# Fitting a minibinder to a TfoX/Sxy family protein

How does a small protein grip a surface that is both oily and charged? Our target, a TfoX/Sxy family protein from an unclassified Devosia, displays methionines and aromatic rings among lysines and arginines. A partner must cover nonpolar surface without stranding charges away from water.

Target sequence: MSMAMQELLDRLDAIIPPSLVYSRKKMFGGTALMVRGHMALWVGKEGNILVRVGKSGLETALQHEGTSLMEMTGRTMGGFVLVSGDVLEDEETLAFWLQTGLASVQILPPK

Starting three-helix binder: SQQEEDLDAELELYVAIAEKEVKLFRKAGLLTPRERRVYRKIRRGYRIAKSLPKGSPRRREMRRKVDAFLDVFFELADEMKERVERQ

Predicted complex (target, then binder):
Amino acid sequence: MSMAMQELLDRLDAIIPPSLVYSRKKMFGGTALMVRGHMALWVGKEGNILVRVGKSGLETALQHEGTSLMEMTGRTMGGFVLVSGDVLEDEETLAFWLQTGLASVQILPPK
Amino acid sequence: SQQEEDLDAELELYVAIAEKEVKLFRKAGLLTPRERRVYRKIRRGYRIAKSLPKGSPRRREMRRKVDAFLDVFFELADEMKERVERQ
Repeated sequence: MSMAMQELLDRLDAIIPPSLVYSRKKMFGGTALMVRGHMALWVGKEGNILVRVGKSGLETALQHEGTSLMEMTGRTMGGFVLVSGDVLEDEETLAFWLQTGLASVQILPPK
Repeated sequence: SQQEEDLDAELELYVAIAEKEVKLFRKAGLLTPRERRVYRKIRRGYRIAKSLPKGSPRRREMRRKVDAFLDVFFELADEMKERVERQ
């Protein structure tokens, strides 16, 4: 686990609601925050994150500073945005994106 | 529906991640026969799921099956990465 990733995970742990049932899962070099079997947020080695925003939330999310589309294998992944580590130094911004990911998972059926 | 679209997007992301990992393992000469077999099941199941009507019981069932194969694949991939990192 990289220093940037560990620091960000520690910061997230400090603001996750204590009543939330969640787990961590390693995936593609980072760590995903799993809620009821769904990825709410993923923390990368570079200190960036991938956030579930839902397909309906994508356009609005991309208006925020430091966001970009998730592209993989030449395809754009709907329903998620990447958020740069630069903007995540701000605690209100980190809390906003965590809340966004958690809220997006709440409307899904448990796995 | 919105829920079905979000579940499909989640599956698409996981399949894309698995595809990227398979390409990396193959390039490094690390792709095992079991990883290859599990990935083939993922690809086949995903193509079948995409061919089925959105919201249909069969599509939901196929999505669930692909999710299970993805869990197996990512466990195998994590074990491989840990082994390489140790030695």

Every structure and outcome here is computed, and none comes from an experiment. Each round makes substitutions in the template, the best binder so far.

## 1. K81Y

Binder K81, on helix 3, only grazes target F28 and G29. Would you expect K81Y to push predicted affinity up or down?

Prediction: Up, and K81Y enters the template. The tyrosine rests on target G29 and hydrogen-bonds to its backbone, while binder I17 gains contact with target M27. The benefit may come from these contacts, or simply from removing a positive charge near a lysine-rich strand.

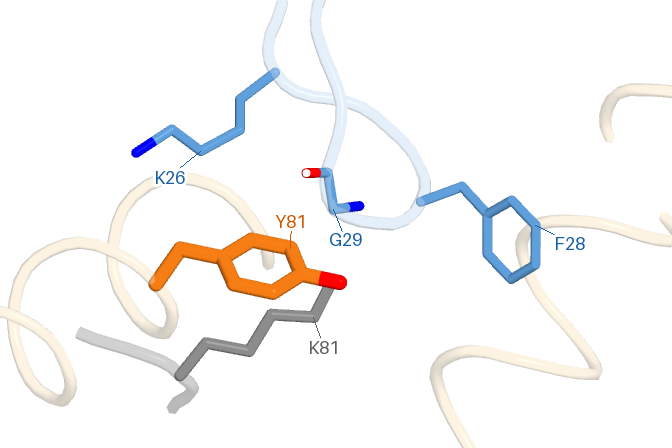
K81Y beside target K26, F28 and G29, with the old side chain gray, the new one orange and target residues blue. Here and below, any dashes link polar atoms that lie close in one sampled model; the text follows the consensus of the predictions, so the two can differ.

## 2. E10N and D71G

On helix 1, binder E10 hydrogen-bonds to target H38 and forms salt bridges with target R52 and K111. On helix 3, D71 pairs with target K25. How would you classify E10N with D71G: predicted to enhance affinity, reduce it, or be neutral?

Prediction: Strongly affinity-reducing, so the template stays. No reliable bound arrangement emerges. Asparagine may be too short to reach its partners, and glycine may loosen the helix, but the effects cannot be separated.

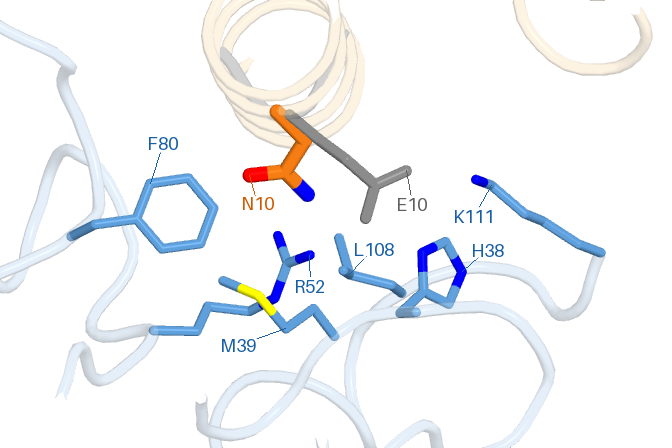
E10N laid onto the template's pose, near target H38, R52 and K111.

## 3. E10Q and F74N

Binder E10, the partner of target H38, R52 and K111, now becomes glutamine. F74, on helix 3 against target K25 and M27, becomes asparagine. Quickly, does modelled binding improve?

Prediction: No, it stays about the same, and neither substitution is kept. Q10 hydrogen-bonds to target H38 and R52, binder D71 picks up target K111, and N74 retains only target K25. Reach and hydrogen bonding may matter more than charge at position 10.

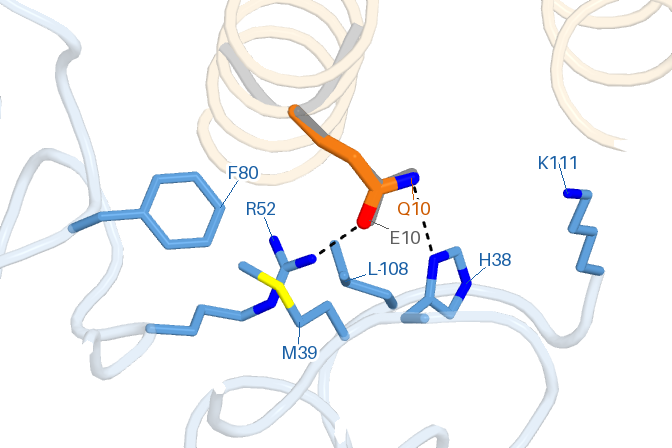
E10Q among target H38, R52 and K111.

## 4. L13Q and Y81I

Binder L13, on helix 1, nestles against target L50, M77 and F80, while Y81 engages target G29. In your view, do L13Q and Y81I move predicted affinity up or down?

Prediction: Far down, and both are discarded. The variant cannot be placed on the target with confidence. Burying a polar amide among oily side chains is a plausible cause, although L13Q is not tested alone.

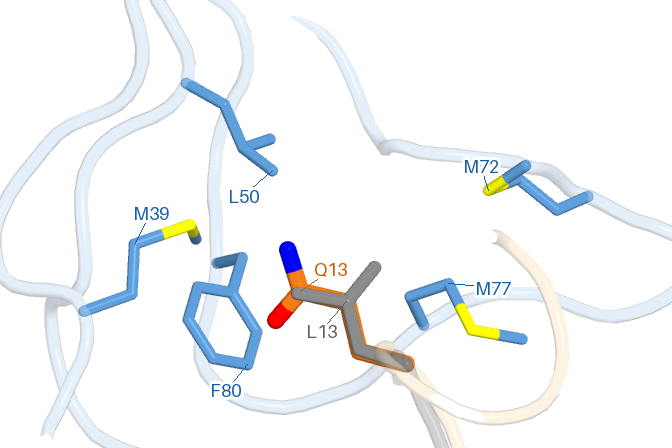
L13Q laid onto the template's pose, near target L50, M77 and F80.

## 5. I17F

Binder I17, a helical turn beyond L13, touches target M27, F28 and M72. Would you class the computed effect of I17F as affinity-enhancing, affinity-reducing or neutral?

Prediction: Affinity-enhancing, and I17F joins the template. The ring keeps those neighbours and also reaches target W42. Binder L13 gains target M39, and binder E19 meets target T73. The larger, flat side chain probably fills this hydrophobic patch more completely.

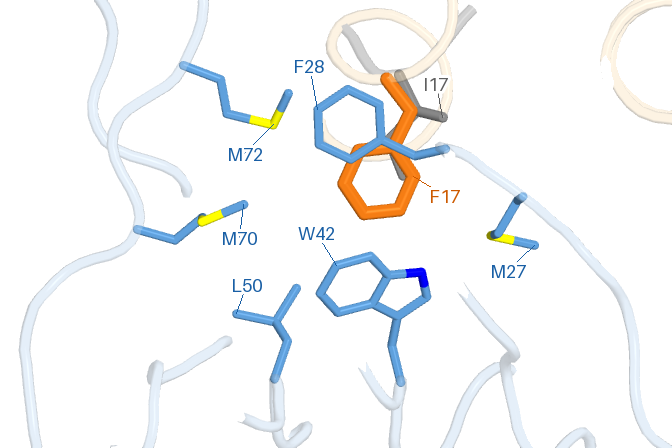
I17F among target M27, F28, W42 and M72.

## 6. Q3N and F74L

Early in helix 1, binder Q3 hydrogen-bonds to the backbone of target I107 and touches target P109. Binder F74 leans on target M27. Do Q3N and F74L improve predicted binding?

Prediction: No, it worsens, and the template holds. N3 loses the hydrogen bond, while L74 touches target M27 and F28. Binder Y14 also loses its backbone bond to target M39, and binder L7 leaves target L108. Small losses may add up, with neither substitution clearly responsible.

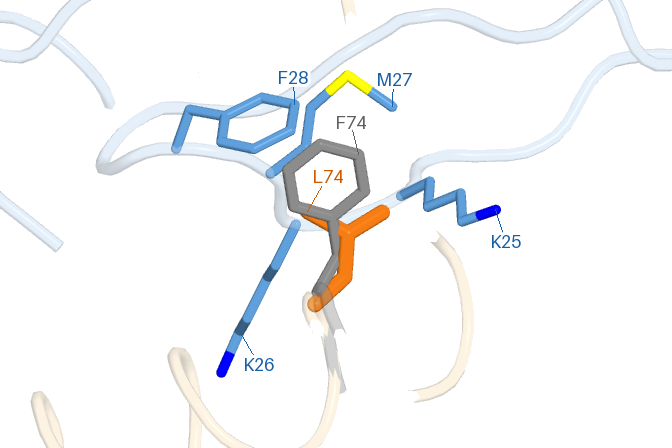
F74L beside target K25, M27 and F28.

## 7. F17L

Binder F17 spans target M27, F28, W42 and M72. Which way do you think F17L sends computed affinity?

Prediction: Down, so F17 stays. Leucine keeps target F28 and M72 but misses M27 and W42. Being hydrophobic is apparently only part of the job, and the ring's reach seems to count too.

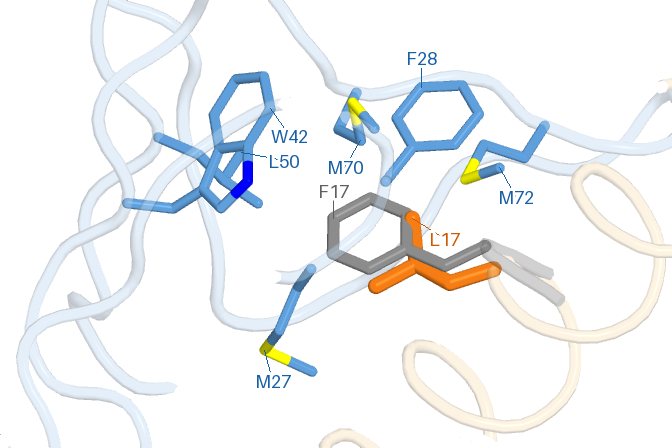
F17L with target M27, F28, W42 and M72.

## 8. F17D

F17D puts a carboxylate where the binder's ring meets those same methionines and aromatics. What is your forecast for affinity: enhancing, reducing or neutral?

Prediction: Strongly affinity-reducing, and F17 again stays. D17 touches target F28 and hydrogen-bonds to its backbone, but loses the ring's other partners. Binder K20 and E21 also stop resting on target F28. A hydrogen bond probably cannot repay the lost packing and the cost of taking a charge out of water.

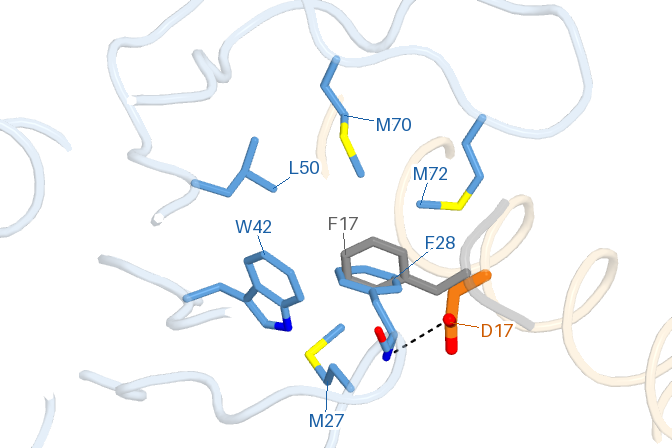
F17D near target M27, F28, W42 and M72.

## 9. E21D and D78S

On helix 1, binder E21 lies against target F28 and hydrogen-bonds to its backbone. On helix 3, D78 forms a salt bridge with target K26. Do E21D and D78S make modelled binding stronger?

Prediction: Yes, it goes up, and both enter the template. D21 keeps the backbone bond, S78 touches target K26 without a salt bridge, and binder Q2 gains a hydrogen bond to target S56. Some packing disappears too, so the contacts do not readily explain the gain, and neither substitution earns separate credit.

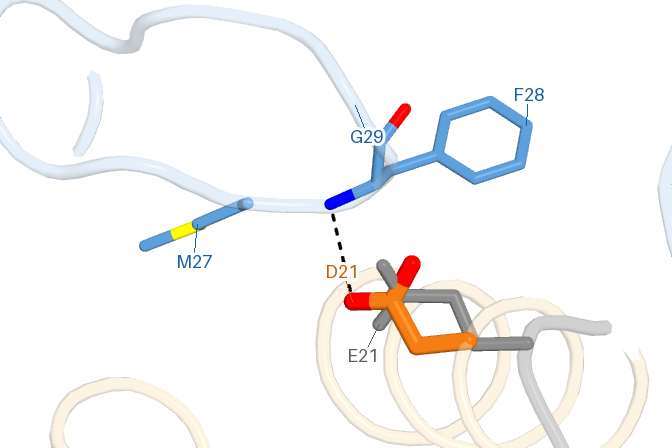
E21D beside target M27, F28 and G29.

## 10. Y81V

Binder Y81 now covers target K26, M27 and G29 and hydrogen-bonds to the backbone of target F28. Would you say Y81V raises or lowers predicted affinity?

Prediction: Neither, it seems, and the template keeps Y81. Valine makes no lasting contact with the target. This suggests that the gain in round 1 owes more to losing lysine than to acquiring tyrosine.

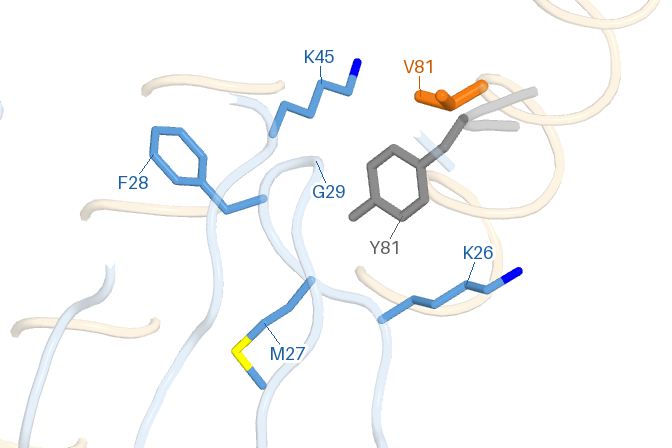
Y81V near target K26, M27, F28 and G29.

## 11. K50D and E85W

Binder K50, on helix 2, sits near the like charge of target R75. E85, late in helix 3, brushes target M1. How would you class K50D with E85W for computed affinity?

Prediction: Affinity-reducing, so neither is carried forward. Neither new side chain holds a stable target contact, which leaves the decline unexplained by the interface. A large aromatic group with nothing to cover may be a liability.

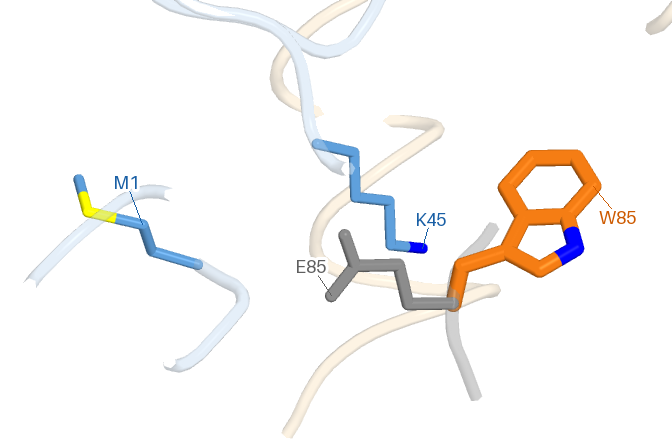
E85W with target M1 and K45.

## 12. E12D and E75D

Binder E12, on helix 1, pairs with target R75 and touches target M77. E75, on helix 3, has no regular target partner. A quick one: do E12D and E75D strengthen predicted binding?

Prediction: No, it is about the same, and the template is unchanged. D12 preserves the salt bridge, and D75 just brushes target K25. Binder Y46 gains a hydrogen bond to target R75 while binder Q2 loses its own, so gains and losses may cancel.

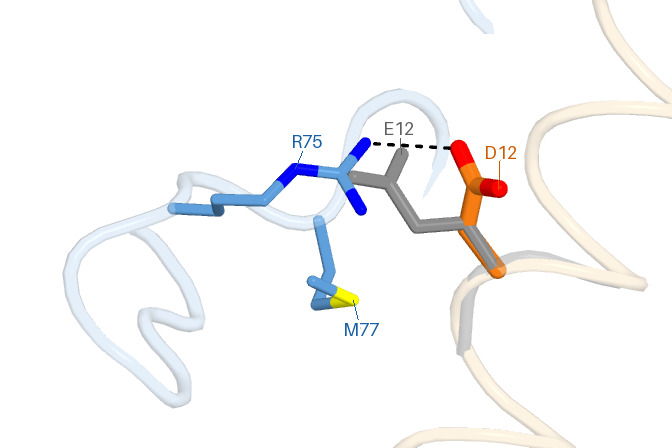
E12D beside target R75 and M77.

## 13. K54P and E85D

Binder K54 lies in a loop with no persistent target contact, and E85 skims target M1. What is your view of K54P with E85D: predicted affinity up or down?

Prediction: Apparently neither, and both are left behind. P54 remains unengaged, and D85 only skims target M1 and K45. These peripheral positions seem to accommodate a proline and a shorter acid.

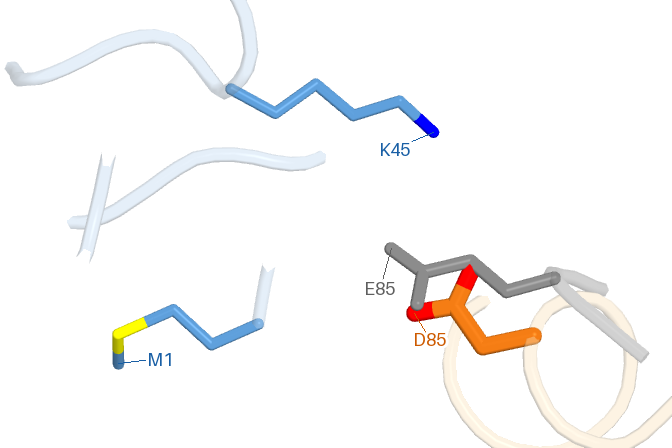
E85D with target M1 and K45.

## 14. E5D and F74L

Binder E5, on helix 1, scarcely reaches target K55, while F74 rests on target K25 and M27. Is E5D with F74L expected to be affinity-enhancing, affinity-reducing or neutral?

Prediction: Affinity-reducing, and the template stands. D5 remains marginal, L74 loses target K25, and binder Y14 and S78 lose packing on target M27 and K26, respectively. F74L is shared with round 6, which makes it suspect. Yet it never appears alone, and the neutral pair containing F74N argues against a strict need for the ring.

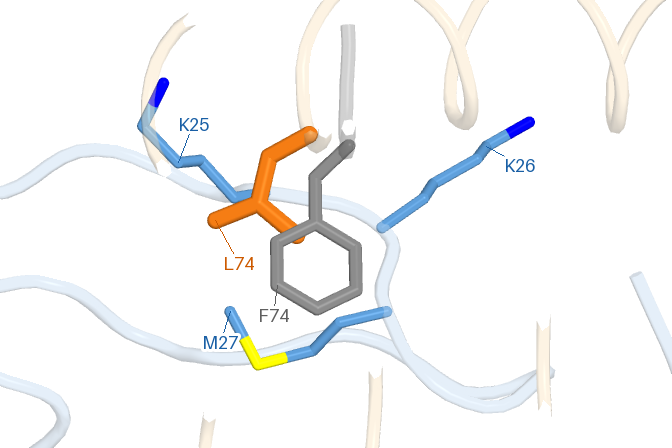
F74L near target K25, K26 and M27.

## 15. K50D

Now K50D comes alone, reversing the binder's positive charge near target R75. Does computed binding get better?

Prediction: No, it stays about level, and K50 remains. The like-charge encounter disappears, but D50 finds no steady partner. This points to E85W, alone or in combination, as the likely trouble in round 11.

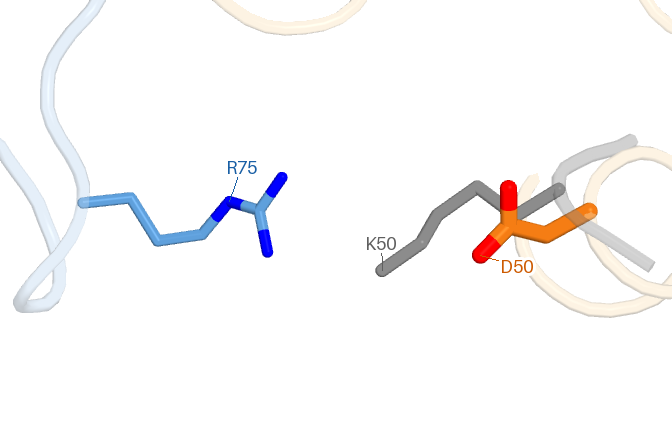
K50D with target R75.

## 16. L7A

Binder L7, on helix 1, sits against target P109. Which direction do you expect modelled affinity to take with L7A?

Prediction: Down, so L7 is retained. Alanine has no lasting target contact, and other contacts are unchanged. Its methyl group is probably too short to cover the proline ring.

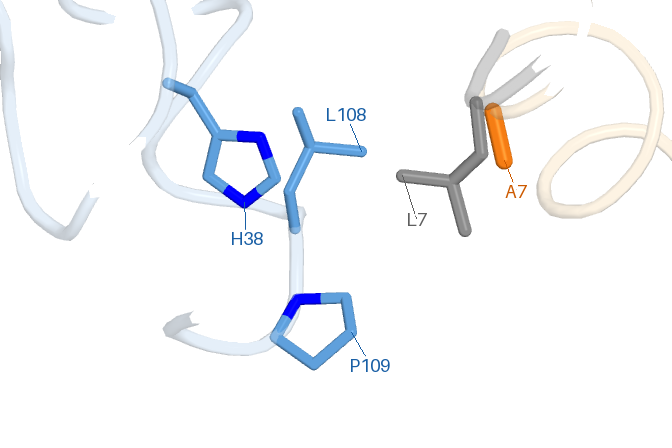
L7A near target H38, L108 and P109.

## 17. Y81N

Return to binder Y81, lying along target K26 through G29. Where does Y81N belong for predicted affinity: enhancing, reducing or neutral?

Prediction: Neutral, and Y81 stays. N81 touches only target G29, while binder A16 and E19 regain target M77 and T73. As with valine, tyrosine's particular contacts appear dispensable.

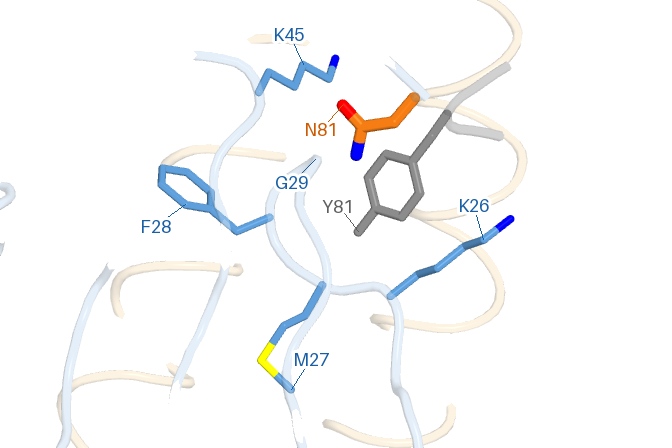
Y81N beside target K26, M27, F28 and G29.

## 18. E12Y

Binder E12 holds a salt bridge to target R75 and rests against target M77. Does E12Y improve modelled binding?

Prediction: No, it is much the same, so E12 remains. Y12 lies against target R75 and M77 and hydrogen-bonds to target T73. These contacts may compensate for the missing salt bridge.

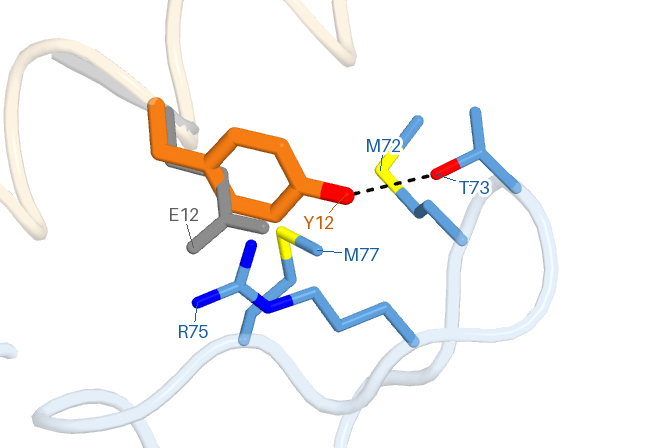
E12Y among target T73, R75 and M77.

## What this target wants

The best design is the template from round 9, carrying I17F, E21D, D78S and K81Y. It is predicted to bind far better than the start, with a confidently modelled interface.

Final sequence: SQQEEDLDAELELYVAFAEKDVKLFRKAGLLTPRERRVYRKIRRGYRIAKSLPKGSPRRREMRRKVDAFLDVFFELASEMYERVERQ

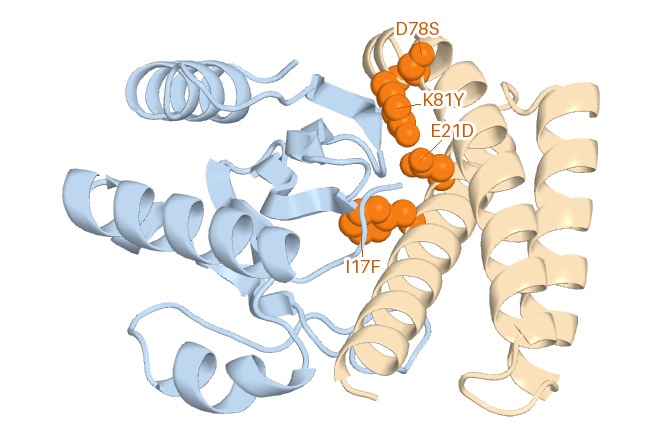
The whole final complex, with the target pale blue, the binder pale orange and the side chains that differ from the start as orange spheres.

The predictions favor a nonpolar face on binder helix 1. The clearest preference is phenylalanine at position 17, against target M27, F28, W42 and M72. Leucine beats alanine at position 7, and L13 probably belongs in this core, though its evidence comes from a paired substitution. Alongside, binder position 10 seems to suit a long polar side chain reaching target H38 and R52.

On helix 3, the favored design sets D67 and D71 against target K111 and K25, and F74 against target K25 and M27. Binder D21 and S78 are favored as a pair. There is more freedom at binder position 81, where tyrosine beats lysine but valine and asparagine do about as well as tyrosine, and at position 12, which accepts an acid or tyrosine.

The predictions discourage a smaller or acidic residue at binder position 17 and trimming L7. Less certainly, they argue against F74L and E85W, and they strongly disfavor the pairs E10N with D71G and L13Q with Y81I.